The target is a WXG100 family type VII secretion target from Clostridium.

Target sequence: MWGEEGTIKFDYDSVQKAYTTMHKIYDEAAKVLEKLVQDSKNAEEKMKGQYRGAYSDKSEDIFKELKKSIENINKLSKKVEETSKDFLKQDMILADLYGKSE

Starting nanobody, with both chains numbered sequentially: QVQLVESGGGLVQAGDSLRLSCAASGRTSSLDVVAWFRQAPGKEREFVAAIRTKTGSTYYADSVRGRFTISKDNAKNTVNLRMNSLKSEDTAIYYCAADLQFREDTVSDPEEYFYWGQGTQVTVSS

The two are predicted to dock like this:
């Protein structure tokens, strides 16, 4: 449900949809990474000698960077979720205090 | 999606034993290594032990070698950490971690692990 125009209300529903979508994107990216790593291992097993070693070193670096990028999506999603819930908690505290003022 | 759930933490006395379990679910066949890390308040995450899922080879931090044993149960998709002769310095949150690639030279580096559990508290009182 949308908040009314002119309220101080943070749009918690839209933010929740956003971080939920980020969680889904993270999971799909993790699935792709898993397949890429497996396909890379299969390709490496068919290589020989110096080419195998060079491939292993390069692919290791690439996958490490991919893991970092995918984990950044997860971290952002959790940060947005945490921040949204903190704002809701503060709004509830302030609403309670304001409602008791004389 | 791969999920890791730790269990078995608690409050124990120095000298006691405790068994932690890490239950893995989802796309677990892609996991090549499972490890335990721990983090005490105000400290960085520290490597404890690891097991290579395909070979069963085990790796230990020097601080726990001879006291802790990591093992796997393939039927239950669990990795267990048996902790004997516990000391107050073993007090920490213990995390299960797993990765798609095993590398012996970076097995102790938490940045090399893609999947993480939420952790389980172990408190050792004197």
């Amino acid at each position: 449900m949308w908040g009314e125009e002119g309220t101080i209300k943070f749009d918690y529903d839209s933010v929740q949809k956003a971080y939920t979508t980020m969680h889904k994107i993270y999971d799909e990216a993790a699935k792709v990474l898993e397949k890429l790593v497996q396909d890379s291992k299969n390709a490496e097993e068919k290589m020989k000698g110096q080419y195998r070693g060079a491939y292993s070193d390069k692919s290791e670096d690439i996958f490490k960077e991919l893991k970092k990028s995918i984990e950044n999506i997860n971290k952002l999603s959790k940060k947005v979720e945490e921040t949204s819930k903190d704002f809701l908690k503060q709004d509830m505290i302030l609403a309670d205090l304001y409602g008791k003022s004389e | 999606q791969v999920q890791l759930v730790e269990s078995g933490g608690g409050l124990v006395q120095a000298g006691d034993s405790l068994r932690l379990s890490c239950a893995a679910s989802g796309r677990t066949s892609s996991l090549d290594v499972v490890a335990w890390f721990r983090q005490a308040p105000g400290k960085e995450r520290e490597f404890v032990a690891a097991i290579r899922t395909k070979t069963g080879s085990t790796y230990y931090a020097d601080s726990v070698r001879g006291r802790f044993t990591i093992s796997k149960d393939n039927a239950k998709n669990t990795v267990n950490l048996r902790m004997n002769s516990l000391k107050s310095e073993d007090t920490a949150i213990y995390y299960c971690a797993a990765d798609l690639q095993f590398r012996e030279d970076t097995v102790s580096d938490p940045e090399e692990y893609f999947y993480w559990g939420q952790g389980t508290q172990v408190t050792v009182s004197s």

All structures and binding effects described here are predicted by computation rather than measured.

## Candidate 1: position 101

Mutating Q to E at position 101 gives a predicted loss of binding relative to the parent sequence, meaning the best design so far. Q101, in the binder's CDR3 loop, rests against target V37. A charge may be unwelcome beside this nonpolar side chain, but the variant cannot be placed reliably, so its contacts offer no explanation. Q101 stays.

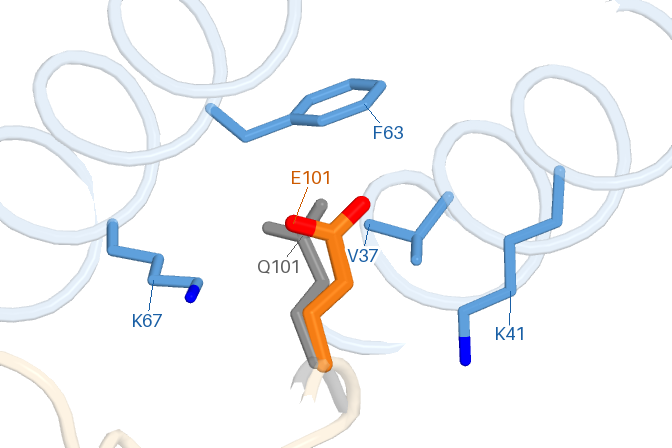
Q to E at position 101, overlaid on the parent's pose, with the old side chain gray, the new one orange and target V37, K41, F63 and K67 blue. Each close-up shows one of several predicted models, with close polar atoms joined by dashes; the description keeps to bonds found in a majority of the models.

## Candidate 2: position 100

Changing L to W at position 100 places the design above the parent sequence in predicted binding. Both CDR3 side chains lie against target L33, E34 and V37, with a backbone hydrogen bond to target K41, and the larger ring probably covers this helical surface more fully. Elsewhere, binder D109 gains a salt bridge to target K64 and binder S30 a hydrogen bond to target E34, while binder R27 leaves target D27 and K31. W100 is carried forward.

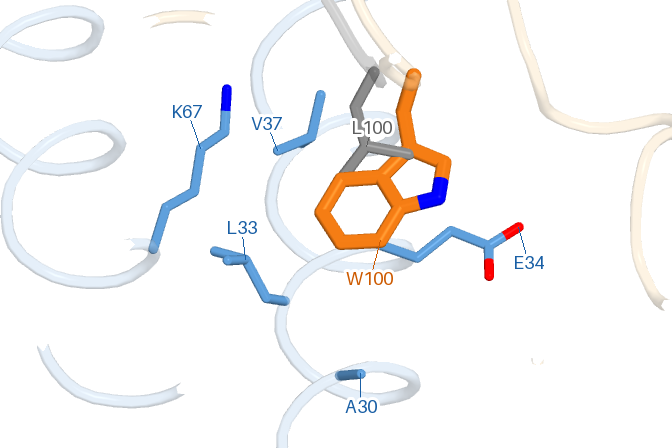
L to W at position 100, with target A30, L33, E34, V37 and K67.

## Candidate 3: position 105

With D changed to K at position 105, the target is predicted to be engaged better than by the parent sequence. D105 puts a negative CDR3 charge near the acidic target residues D57 and E60. Lysine forms a salt bridge with D57 instead, and binder R103 gains a hydrogen bond to target S59. Turning repulsion into attraction is the likely benefit, and K105 joins the parent sequence.

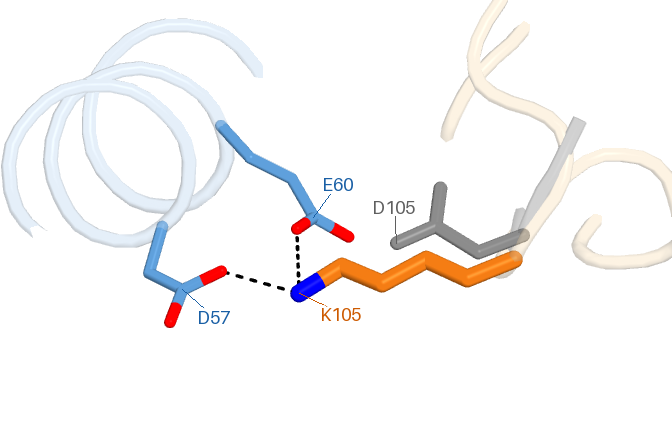
D to K at position 105, with target D57 and E60.

## Candidate 4: position 111

For E to M at position 111, the model predicts greatly impaired binding. E111 in CDR3 lies against target K64 and K68 and forms a salt bridge with K68, whereas neutral methionine keeps only the K64 contact. Binder W100 and Q101 also lose their contacts with target K41, so the cost may reflect wider disturbance of the loop. The mutation is discarded.

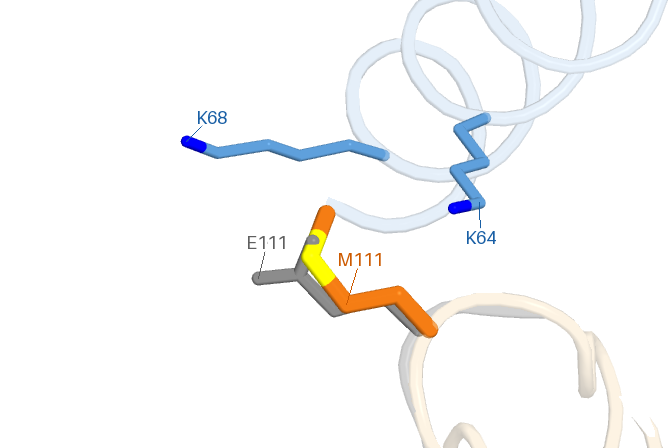
E to M at position 111, with target K64 and K68.

## Candidate 5: position 112

The variant with E to W at position 112 shows a predicted gain over the parent sequence. E112 in CDR3 forms a salt bridge with target K64 but also sits against the negatively charged target E60. Tryptophan contacts both and preserves the backbone hydrogen bond to target K67. Removing the repulsion while covering the hydrocarbon parts of these side chains plausibly outweighs the lost bridge.

Binder R103 gains a salt bridge to target E44. Binder E111 loses its contacts with target K64 and K68, which suggests that those are dispensable in this setting. W112 is adopted.

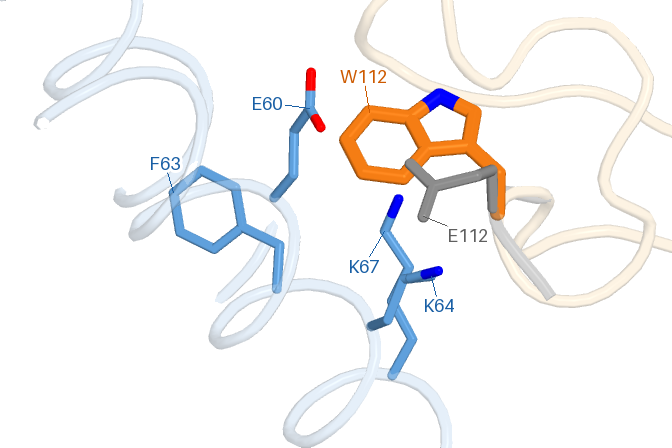
E to W at position 112, with target E60, F63, K64 and K67.

## Candidate 6: position 99

Changing D to T at position 99 puts predicted binding far below that of the parent sequence. D99 in CDR3 forms a salt bridge with target K67, while short, neutral threonine makes no lasting target contact. The binder shifts, and its D32 and W100 lose their bonds to target K41. The charge pair may therefore help position the whole binder. D99 is retained.

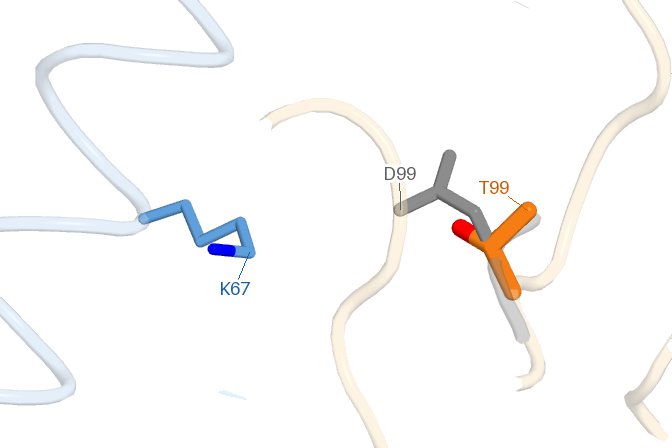
D to T at position 99, with target K67.

## Candidate 7: position 103

With R changed to I at position 103, the target is expected to be engaged less well than by the parent sequence. R103 reaches from CDR3 to form a salt bridge with target E44, hydrogen bonds with S56 and S59, and a contact with E60. Isoleucine keeps none of these, and binder W100 and Q101 lose their contacts with target K41. This polar patch apparently suits a long, positive hydrogen bond donor, so R103 stays.

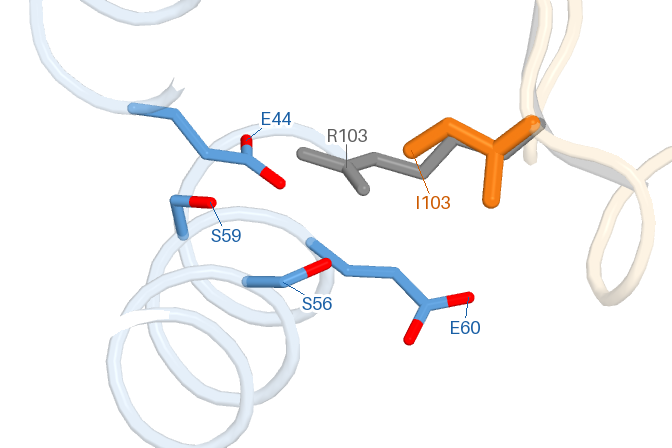
R to I at position 103, with target E44, S56, S59 and E60.

## Candidate 8: position 27

For R to Q at position 27, the model predicts essentially unaltered binding. The CDR1 arginine forms a salt bridge with target E34, which glutamine only grazes. That bridge seems to add little, perhaps because binder S30 and W100 also engage E34. The parent sequence is unchanged.

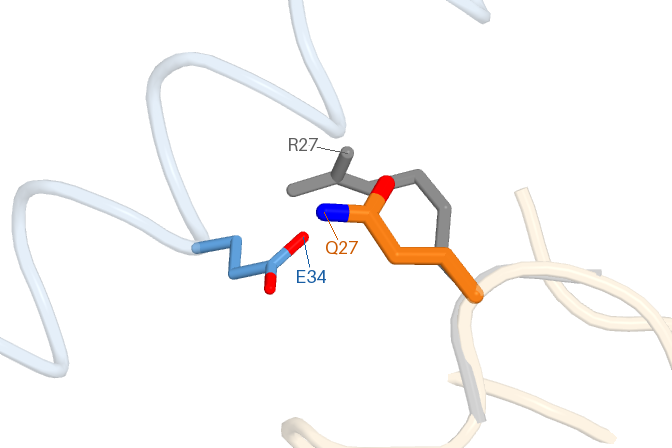
R to Q at position 27, with target E34.

## Candidate 9: position 99

Mutating D to W at position 99 results in a large predicted loss relative to the parent sequence. Tryptophan touches target L33, V37 and K67 but cannot form aspartate's salt bridge with K67. Binder Q101 also leaves target V37, and binder R103 leaves target E60. Added nonpolar contact appears to be a poor substitute for the charge pair, and the mutation is dropped.

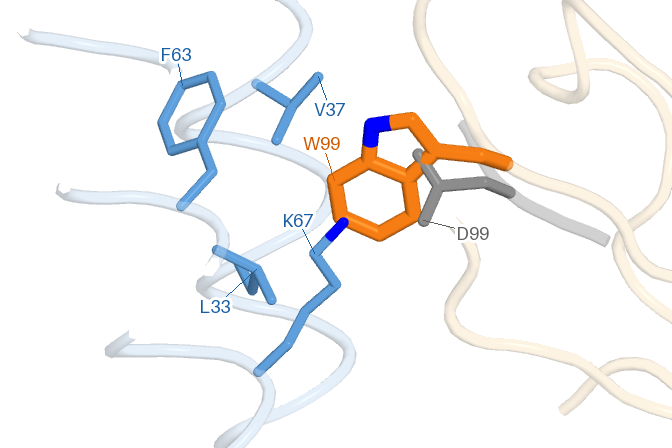
D to W at position 99, with target L33, V37, F63 and K67.

## Candidate 10: position 99

Changing D to Y at position 99 leaves the design far below the parent sequence in predicted binding. Tyrosine gives up the salt bridge with target K67 and merely brushes target V37 and F63. Threonine, tryptophan and tyrosine differ widely in size but all lack a negative charge, the likeliest common cause of their losses. D99 remains.

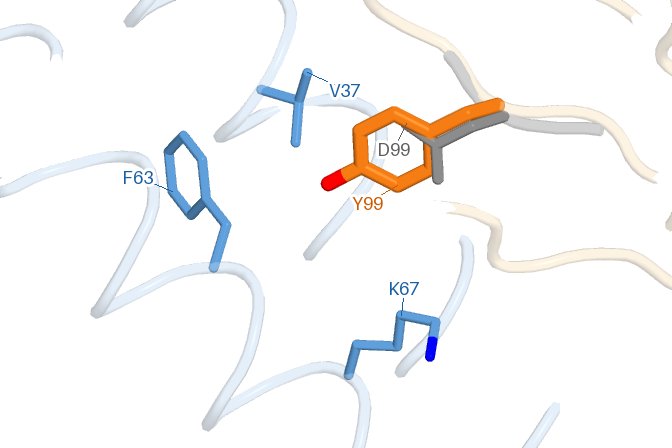
D to Y at position 99, with target V37, F63 and K67.

## Candidate 11: position 105

With K changed to R at position 105, the target is predicted to be engaged about as well as by the parent sequence. In the current parent, K105 forms salt bridges with both target D57 and E60, and arginine does the same. Positive charge seems to matter more than the shape of the group carrying it. K105 is kept.

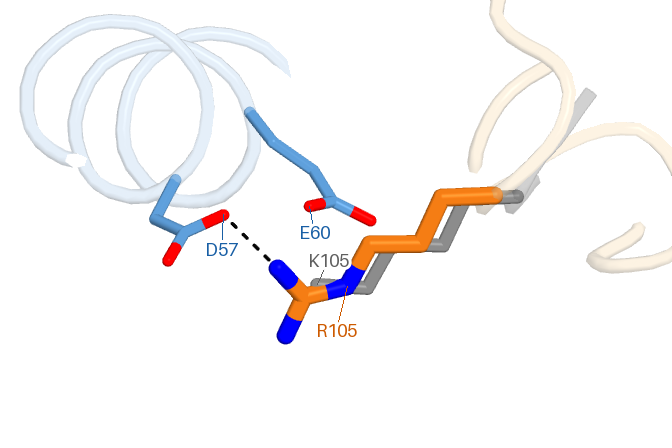
K to R at position 105, with target D57 and E60.

## Candidate 12: position 100

For W to D at position 100, the model predicts severely impaired binding. Tryptophan covers target L33, E34 and V37, whereas aspartate would bring a small, negative group to two nonpolar residues and an acid. That mismatch fits the earlier preference for tryptophan over leucine, although no dependable pose emerges to support it. W100 stays.

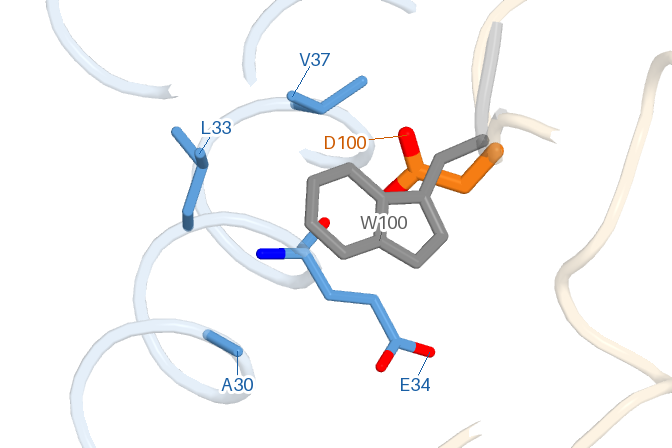
W to D at position 100, overlaid on the parent's pose, with target A30, L33, E34 and V37.

## Candidate 13: position 109

The variant with D to F at position 109 shows a large predicted loss against the parent sequence. D109 in CDR3 forms a salt bridge with target K64, while phenylalanine finds no consistent partner. Binder R103 also loses its bonds to target E44, S56 and S59, suggesting that the aspartate helps hold other parts of the loop in place. The mutation is not kept.

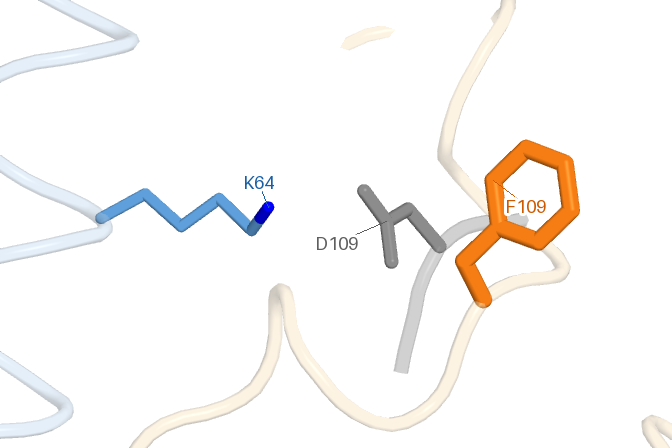
D to F at position 109, with target K64.

## Candidate 14: position 114

Changing F to V at position 114 places predicted binding far below that of the parent sequence. F114 in CDR3 spans target Y26, A30, K67 and I70, a largely nonpolar patch. Valine reaches only K67, and binder W100 loses its backbone hydrogen bond to target K41. Valine is hydrophobic but probably too small to fill the site, so F114 is retained.

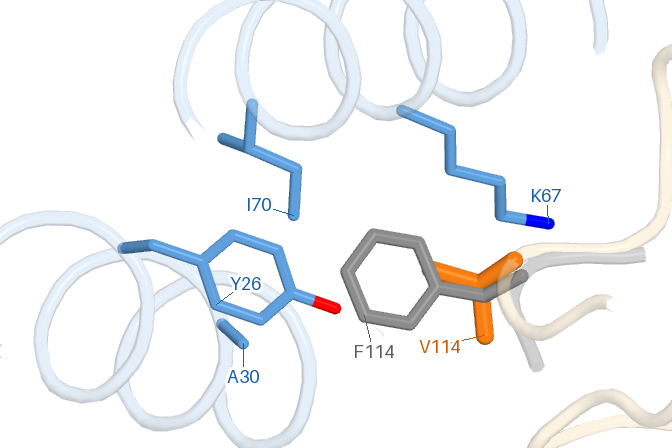
F to V at position 114, with target Y26, A30, K67 and I70.

## Candidate 15: position 101

With Q changed to F at position 101, the target is expected to be engaged far less well than by the parent sequence. Both side chains touch target V37 and K41, so the local contacts do not explain the drop. Elsewhere, binder W100 and R103 lose hydrogen bonds to target K41 and S59, respectively. Taken with the glutamate result, this suggests that a neutral, polar side chain fits the loop best. Q101 remains.

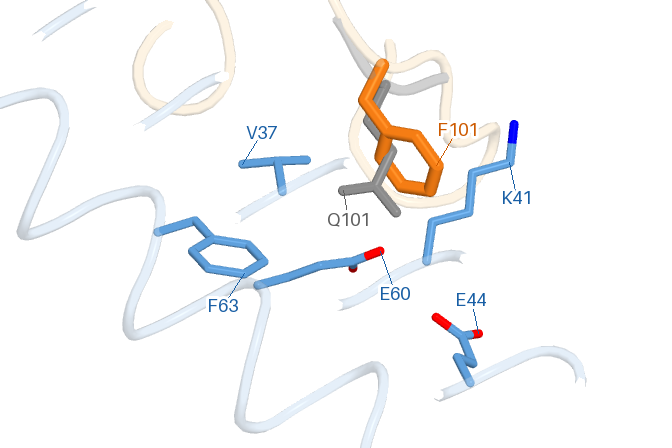
Q to F at position 101, with target V37, K41, E44, E60 and F63.

## Candidate 16: position 112

For W to D at position 112, the model predicts strongly impaired binding. Aspartate gains a salt bridge with target K64, but gives up tryptophan's surface contacts and the backbone hydrogen bond to target K67. It also returns a negative charge to the vicinity of target E60, and binder K105 loses both its salt bridges. As with the original glutamate, an acid here seems to cost more than it earns. W112 stays.

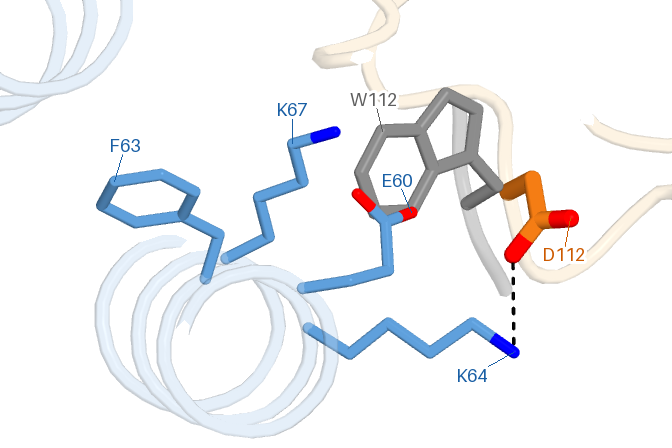
W to D at position 112, with target E60, F63, K64 and K67.

## Candidate 17: position 109

Mutating D to Q at position 109 gives a large predicted loss relative to the parent sequence. The salt bridge with target K64 disappears, glutamine makes no stable contact, and binder R103 again loses its bonds to target E44 and S59. Since polar glutamine and nonpolar phenylalanine both fare badly, the negative charge is probably what counts. D109 is kept.

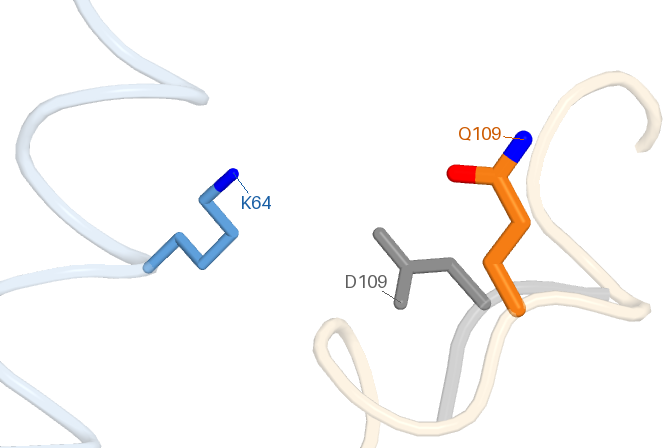
D to Q at position 109, with target K64.

## Candidate 18: position 112

Changing W to L at position 112 leaves predicted binding about level with the parent sequence. Leucine, like tryptophan, lies against target E60 and K64 and keeps the backbone hydrogen bond to target K67. Binder K105 loses its salt bridge to target E60, while binder T106 gains a hydrogen bond there. An uncharged, hydrophobic side chain seems sufficient without an aromatic ring. The parent sequence keeps W112.

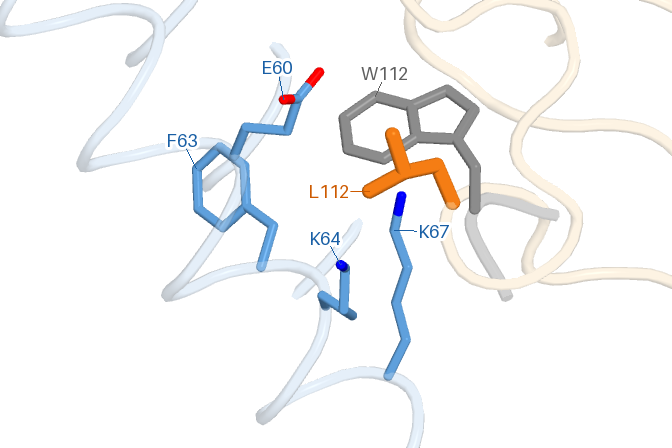
W to L at position 112, with target E60, F63, K64 and K67.

## Candidate 19: position 114

With F changed to Y at position 114, the target is predicted to be engaged less well than by the parent sequence. Tyrosine keeps the contacts with target A30, K67 and I70 but exchanges Y26 for L33. Its hydroxyl may sit poorly in this nonpolar patch, although keeping a ring appears less costly than shrinking to valine. F114 stays.

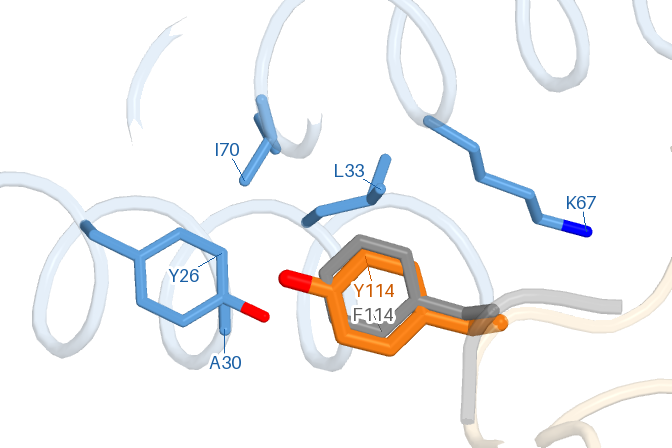
F to Y at position 114, with target Y26, A30, L33, K67 and I70.

## What the predictions favor

The best design carries three CDR3 mutations: L to W at position 100, D to K at position 105 and E to W at position 112. It is predicted to bind far better than the starting nanobody, with a confidently modelled interface.

Final sequence: QVQLVESGGGLVQAGDSLRLSCAASGRTSSLDVVAWFRQAPGKEREFVAAIRTKTGSTYYADSVRGRFTISKDNAKNTVNLRMNSLKSEDTAIYYCAADWQFREKTVSDPEWYFYWGQGTQVTVSS

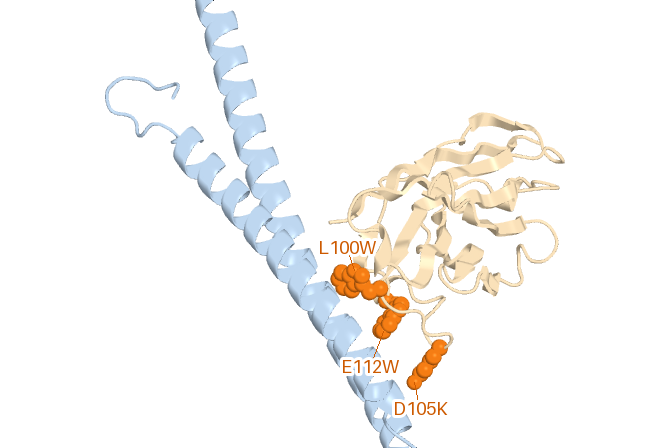
The final complex, with the target pale blue, the binder pale orange and the side chains that differ from the start as orange spheres.

The predictions favor a CDR3 that covers the nonpolar parts of the target's helices with large hydrophobic side chains. Tryptophan is preferred at position 100, over target L33, E34 and V37, and phenylalanine at 114, against target Y26, A30, K67 and I70. Position 112, between target E60 and K64, accepts tryptophan or leucine.

Around these, the predictions favor matched charges. Binder D99 and D109 pair with target K67 and K64. Binder R103 reaches target E44, S56 and S59, while lysine or arginine at 105 meets target D57 and E60. Glutamine is preferred at 101, and glutamate outperforms methionine at 111 despite making no contact in the final model. The CDR1 salt bridge from R27 appears optional.

The changes to avoid, on these predictions, are acids at binder positions 100, 101, 105 and 112, loss of charge at 99, 103 or 109, phenylalanine at 101, and a smaller or more polar side chain at 114.